Interviewer: The target is the type II toxin-antitoxin system RelE/ParE family toxin from Carbonactinospora thermoautotrophica: MAYRIIFDPYADAVRKTLPLAAKVALRALLAALARDPTVVGRSVGGNPFHRSASFGKHGLVFYFDDMRQTITIKEIIWAK

The starting antibody Fv, with heavy (H:) and light (L:) chains each numbered sequentially, is: VH: QVQLQQSGTELKKPGASVKISCKATGYTFTSYDMEWIKQRPGHGLEWIGEIDPYNGGTNYNENFKGKATFTANTSSNTVYMQLSSLTSEDSAVYYCARDYVFGDFDYWGQGTLVTVSA VL: DIVMTQSQKFMSTSVGDRVSVTCKASQNIGYNLAWYQEKPGQSPKTLIYSASYRYSGVPDRFTGSASGTDFTLTITNVQSEDLAEYFCQQYRSYPTTFGGGTKLEIK

Here is the predicted structure of the unmutated complex.
């Protein structure tokens, strides 16, 4: 079963402001996270539940993996 | 229950325009993109484009730029597609469908038949 | 544009059989592939997303698989209600594109 992806309200608002190139790159990251988050991203400060992953040239996502097949997107940064 | 209810069958003459509606119920309208798809026998399914009802942003398939125009009314949870300068090539069933964040479509409207004939 | 090819336009099978509907992408799309079912007189219904994951309420007899750019929807223990047209969709790149469809007839 694929991981469920949920957006925190602030991350959801940022997602909706992304330019098309960023939207496409984010979509690719989200598909990879949903399929197998262990091959994507890295832990933040050694915490297995708090992780980050890059997308496209300028994007960074901070997310929470509850280890129960749910990923919560906490923050999206697109530095352009 | 998620439901996308489209307007009814349209009979049009060449050169006219038509506006198709897709009314959304059962979910937060502005959280999902709305997609438009053309279905013709022998031509399969063709993506026309999408609208984000949150901000009105649109993205059109190049093949439909100048042909299709999308609008959204958040007061009525309804998106619209207008087709201009109709020809027989525009005769088709048109679907709306919604997309969260992945690009696959989880719910589809019932379709609207548009027939263009002299 | 990415071309999605469903080489079999029509397929005929019997209740209880196993059938496979194929879809080929013209370039690498990863697992960004969905399958849709359109029954006569009904709107399309999403069966499979991410090449192999079933949507909630889709029977276990529908399975999706991928090998490179070749994608397969397999229906085991075919039922009479599986009479439908089946479409694949790639959602890797804009514009998103569909296969030409495969009509499954049940004897």

Designer: Every structure and outcome here is a model's prediction, untested by experiment.

Interviewer: How does H:D33N/H:G57K/L:Y53F fare? Neither heavy-chain residue has a steady contact, while L:Y53 lies against the target's M1, A2 and R35.

Designer: It is inferior to the start by the score. No reliable binding geometry emerges, and the three mutations cannot be judged separately.

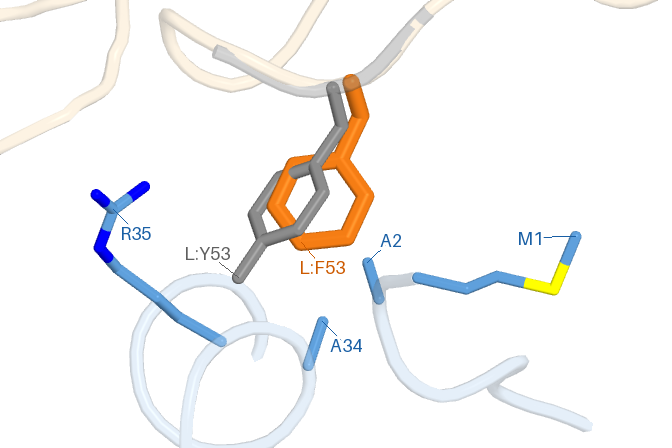
L:Y53F overlaid on the earlier pose near M1, A2 and R35, with the old side chain gray, the new orange and target residues blue. Here and below, any dashes link polar atoms that lie close in one sampled model; the text goes by what most predictions agree on, which may be fewer bonds.

Interviewer: And H:Y32M/H:D52K? H:Y32 has no lasting contact, and H:D52 grazes K16.

Designer: By the score it is inferior, and its placement is uncertain. A lysine beside the target's K16 may bring charge repulsion.

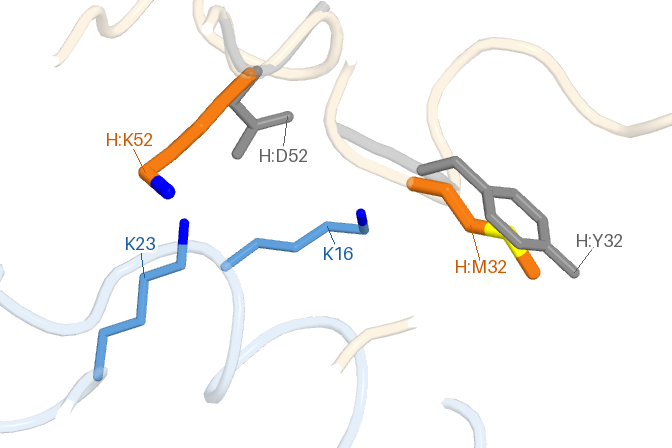
H:Y32M/H:D52K overlaid on the earlier pose near K16 and K23.

Interviewer: In L:S50V/L:S52I/L:Y94V, both original serines hydrogen-bond to R35. L:Y94 rests on L20 and V24 and hydrogen-bonds to R27.

Designer: This variant scores as inferior, with no dependable pose. It removes three hydroxyls, plausibly depriving the target's arginines of polar partners.

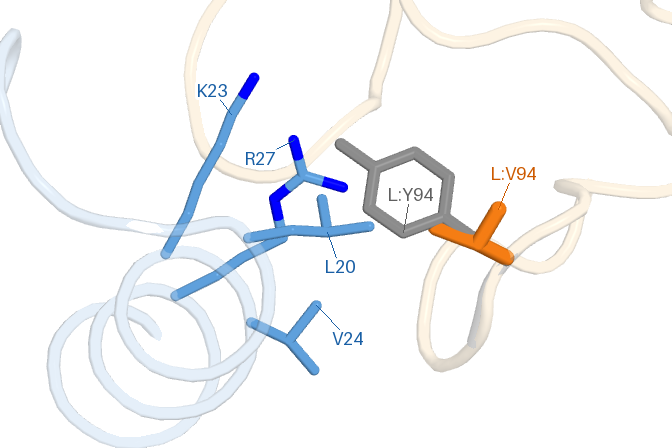
L:Y94V overlaid on the earlier pose near L20, V24 and R27.

Interviewer: What about L:Y31Q/L:Y49N? The first tyrosine leans on R35, the second, in the framework, on A2.

Designer: The score puts it down as inferior, and the docking is unresolved. Smaller amides probably cannot replace the rings' broad surfaces.

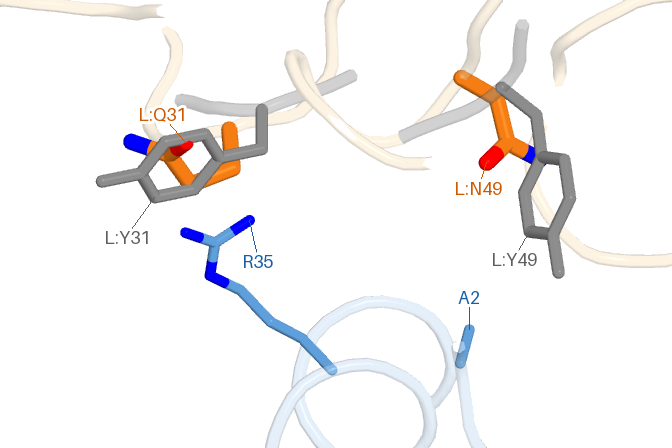
L:Y31Q/L:Y49N near A2 and R35.

Interviewer: Next is H:D99Q/H:F102Y/L:Y31E. In CDR-H3, H:D99 forms a salt bridge with R27, and H:F102 nestles among I5, L30, A31 and A34, its backbone bonding to R27. L:Y31 contacts R35.

Designer: It is inferior by the score, without a trustworthy pose. Losing the charge pair could hurt, as could adding a hydroxyl to a nonpolar patch.

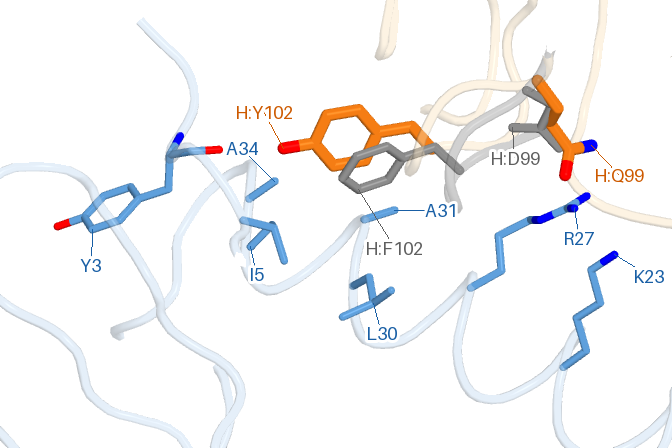
H:D99Q/H:F102Y overlaid on the earlier pose near I5, R27, L30 and A34.

Interviewer: H:F102P/L:S52T/L:Y53L changes that phenylalanine along with two of R35's partners.

Designer: The score finds it inferior, and the complex is poorly defined. Proline offers less surface and constrains the backbone, though either light-chain mutation might contribute.

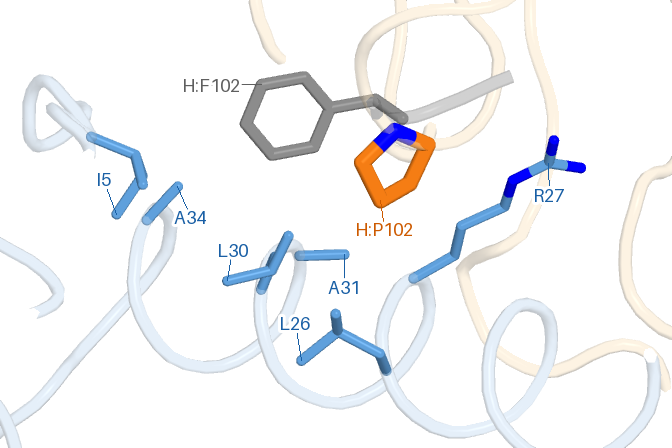
H:F102P near I5, R27, L30 and A31.

Interviewer: And H:T30R/H:Y32S/H:F102T? H:T30's backbone bonds to K16, H:Y32 has no steady partner, and H:F102 covers the nonpolar patch.

Designer: Inferior by the score, with no convincing placement. Threonine may underfill the patch, and arginine adds positive charge near K16.

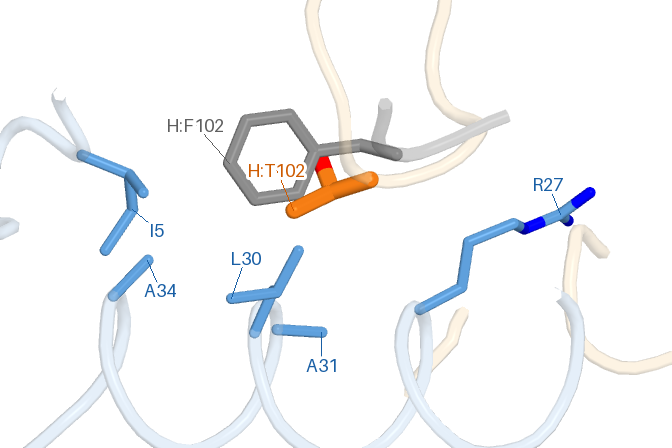
H:F102T near I5, L30, A31 and A34.

Interviewer: H:N55Q/H:F102I/L:R92L keeps position 102 hydrophobic. H:N55 hydrogen-bonds to K16's backbone, and L:R92 skims V24 and A28.

Designer: By the score, this too is inferior, and its pose is unclear. Four replacements of H:F102 have now lost ground, suggesting its flat ring matters, though none comes alone.

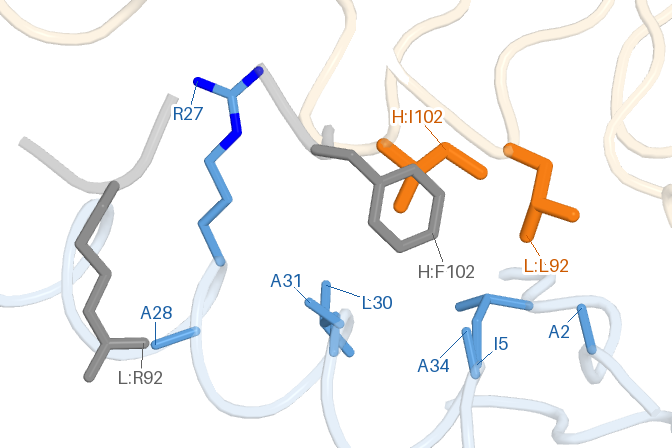
H:F102I/L:R92L near I5, A28, L30 and A31.

Interviewer: What of H:N55F/H:Y100K? H:N55 has that bond to K16, and H:Y100 sits against F7.

Designer: The variant is inferior by the score and cannot be placed reliably. It gives up a hydrogen-bonding amide and an aromatic contact, and either could matter.

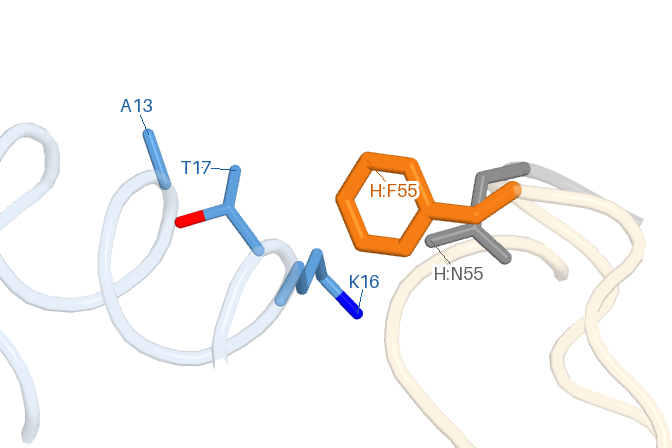
H:N55F overlaid on the earlier pose near A13, K16 and T17.

Interviewer: H:N55H/H:Y100L/L:Y94F revisits those partners of K16 and F7, and removes a hydroxyl from the tyrosine bonded to R27.

Designer: It scores as inferior, with uncertain geometry, so the start remains the running best. Both replacements at L:Y94 lack the hydroxyl, hinting that it is useful.

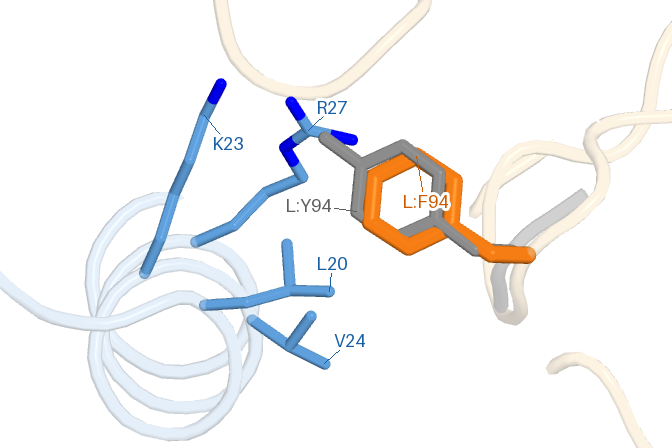
L:Y94F overlaid on the earlier pose near L20, K23, V24 and R27.

Interviewer: Then comes H:S31P/L:N32Q/L:Y53F. H:S31 brushes R15 and K16, L:N32 just reaches A31, and L:Y53 covers M1, A2 and R35.

Designer: This is far superior by the score and becomes the running best. H:P31's backbone bonds to R15, L:Q32 settles against A31, and L:F53 keeps the tyrosine's contacts. L:Y94 also gains a hydrogen bond to K23. Glutamine's extra reach may help, but no mutation is isolated. L:Y53F also appears in the first variant, so it guarantees nothing alone.

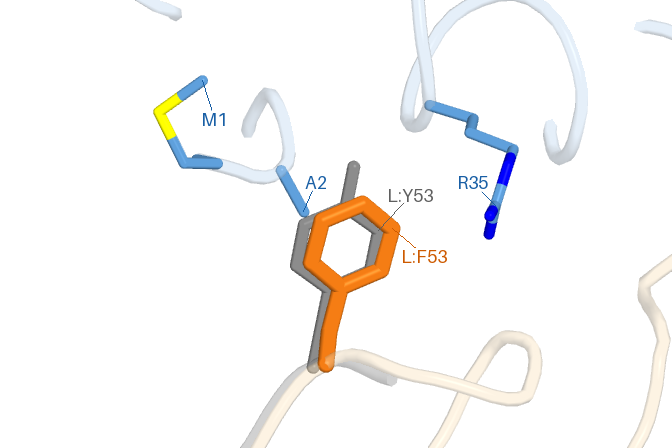
L:Y53F near M1, A2 and R35.

Interviewer: On that background, L:S50E/L:S52E puts acids in place of the serines hydrogen-bonded to R35.

Designer: The score rates it far inferior. Both glutamates form salt bridges with R35 and H:D52 meets K16 more fully, but L:Q32 loses A31. Two longer, like-charged side chains may crowd the site and be costly to strip of water.

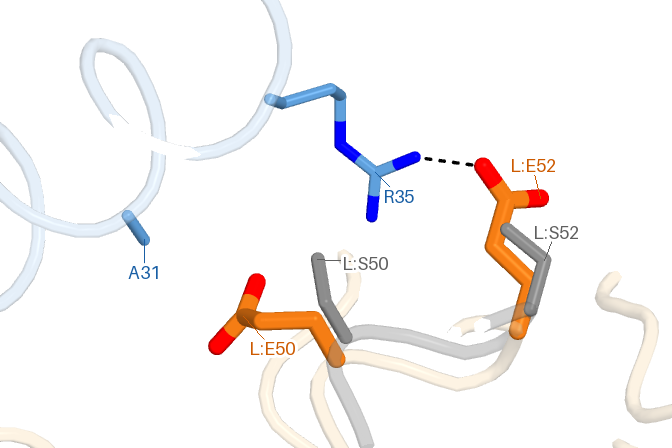
L:S50E/L:S52E near A31 and R35.

Interviewer: How about L:Y31W/L:R92F? L:Y31 lies along R35, and L:R92 only grazes V24.

Designer: It is far inferior by the score, and no clear pose survives. The bulky rings may not fit, but the contacts cannot say which is responsible.

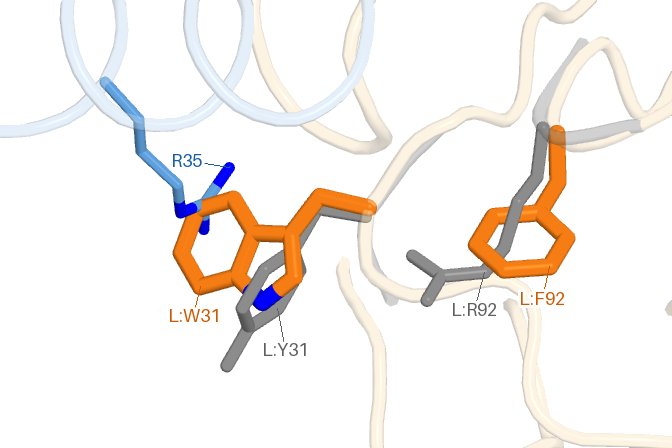
L:Y31W/L:R92F overlaid on the earlier pose near R35.

Interviewer: In H:N55T/H:D99T/H:V101G, the asparagine now only brushes K16, the aspartate pairs with R27, and the valine fits among F7, R15 and L30.

Designer: By the score it is far inferior, with the docking in doubt. CDR-H3 loses both an acid and a nonpolar side chain, and glycine may also loosen the loop.

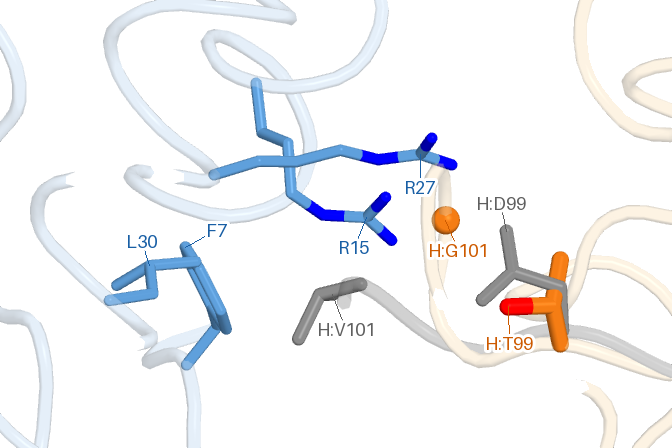
H:D99T/H:V101G overlaid on the earlier pose near F7, R15, R27 and L30.

Interviewer: H:P31S/L:T96S restores the original serine where proline's backbone bonds to R15, and trims a threonine with no steady contact.

Designer: It is superior by the score, and takes over as the running best. H:S31 only skims R15 and L:S96 has no stable partner, but H:Y100 gains contact with F7 and a hydrogen bond to I5's backbone. The benefit seems indirect, perhaps a shift in how CDR-H3 sits.

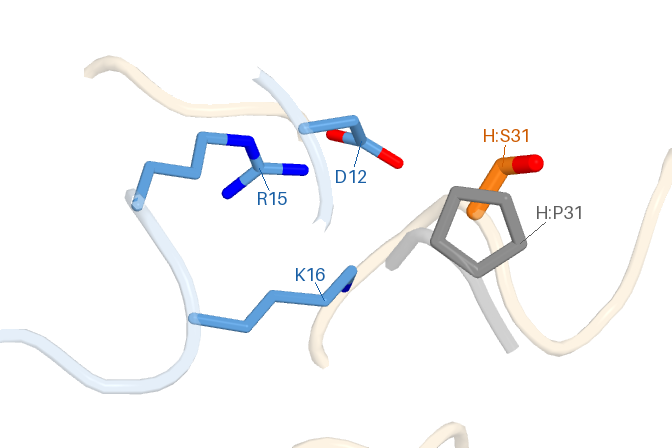
H:P31S near D12, R15 and K16.

Interviewer: And H:D33N/H:G57L/L:Q32F? H:D33 now forms a salt bridge with K23, H:G57 has no regular contact, and L:Q32 rests on A31.

Designer: The score marks it far inferior, and the pose is unreliable. Phenylalanine may crowd A31. Like the first variant, it also combines H:D33N with a replacement of H:G57, so the cause is ambiguous.

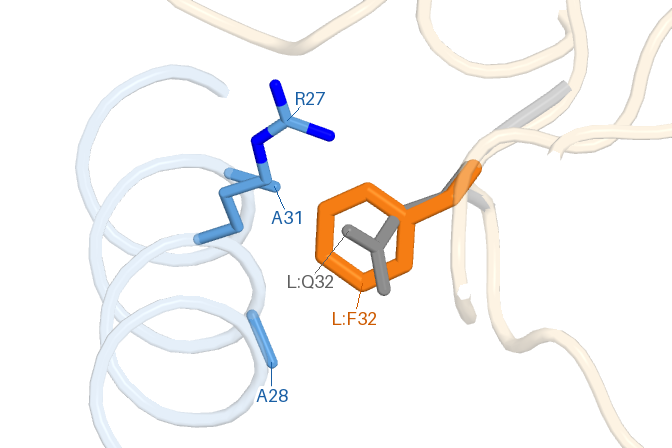
L:Q32F overlaid on the earlier pose near R27, A28 and A31.

Interviewer: What happens with H:S31R/H:D33S/L:Y31F? The old residues respectively brush R15, pair with K23 and lean on R35.

Designer: It is about level by the score, so the running best stays. H:R31 grazes D12, R15 and K16, H:S33 has no lasting contact, and L:F31 still meets R35. H:D33's salt bridge and L:Y31's hydroxyl look dispensable, unless the mutations offset one another.

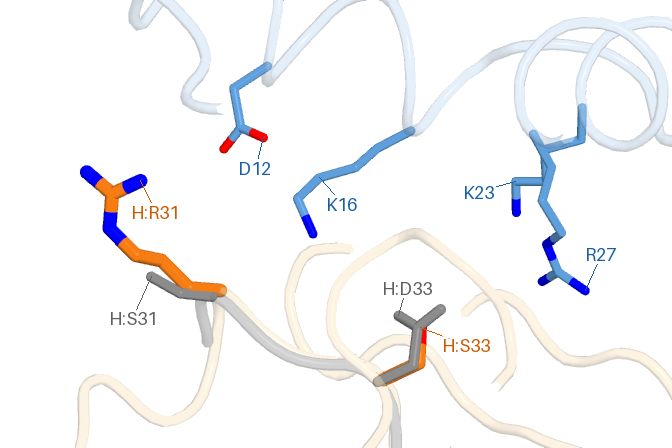
H:S31R/H:D33S near D12, K16 and K23.

Interviewer: Which design is best overall?

Designer: The one carrying L:N32Q/L:Y53F/L:T96S. It is far superior to the start by the score, with a moderately confident predicted interface: VH: QVQLQQSGTELKKPGASVKISCKATGYTFTSYDMEWIKQRPGHGLEWIGEIDPYNGGTNYNENFKGKATFTANTSSNTVYMQLSSLTSEDSAVYYCARDYVFGDFDYWGQGTLVTVSA VL: DIVMTQSQKFMSTSVGDRVSVTCKASQNIGYQLAWYQEKPGQSPKTLIYSASFRYSGVPDRFTGSASGTDFTLTITNVQSEDLAEYFCQQYRSYPSTFGGGTKLEIK

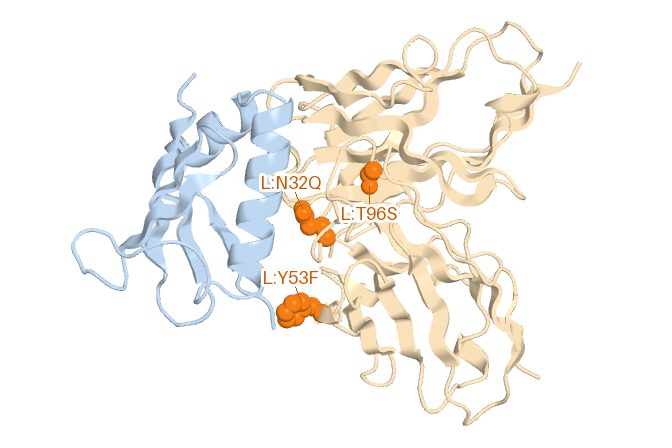
The final complex, with the target pale blue, the binder pale orange and side chains that differ from the start as orange spheres.

Interviewer: What does this target want from a binder?

Designer: The predictions favor a hydrophobic CDR-H3, with H:Y100, H:V101 and H:F102 covering I5, F7, L30, A31 and A34. Acids meet the nearby positive charges: H:D99 pairs with R27, H:E50 with K23 and R27, and H:D52 with K16, which H:Y54 and H:N55 also contact. L:Y94 supplies a ring for L20 and V24 and a hydroxyl for K23 and R27, while L:Q32 reaches A31.

Around R35, they favor small serines at L:50 and L:52, flanked by tyrosine or phenylalanine at L:31 and L:53, with L:Y49 against A2. They argue against replacing H:F102, stripping CDR-H3 of its acid or nonpolar bulk, and crowding R35 with glutamates. Most of that evidence comes from combined mutations, so each single-position preference remains an inference.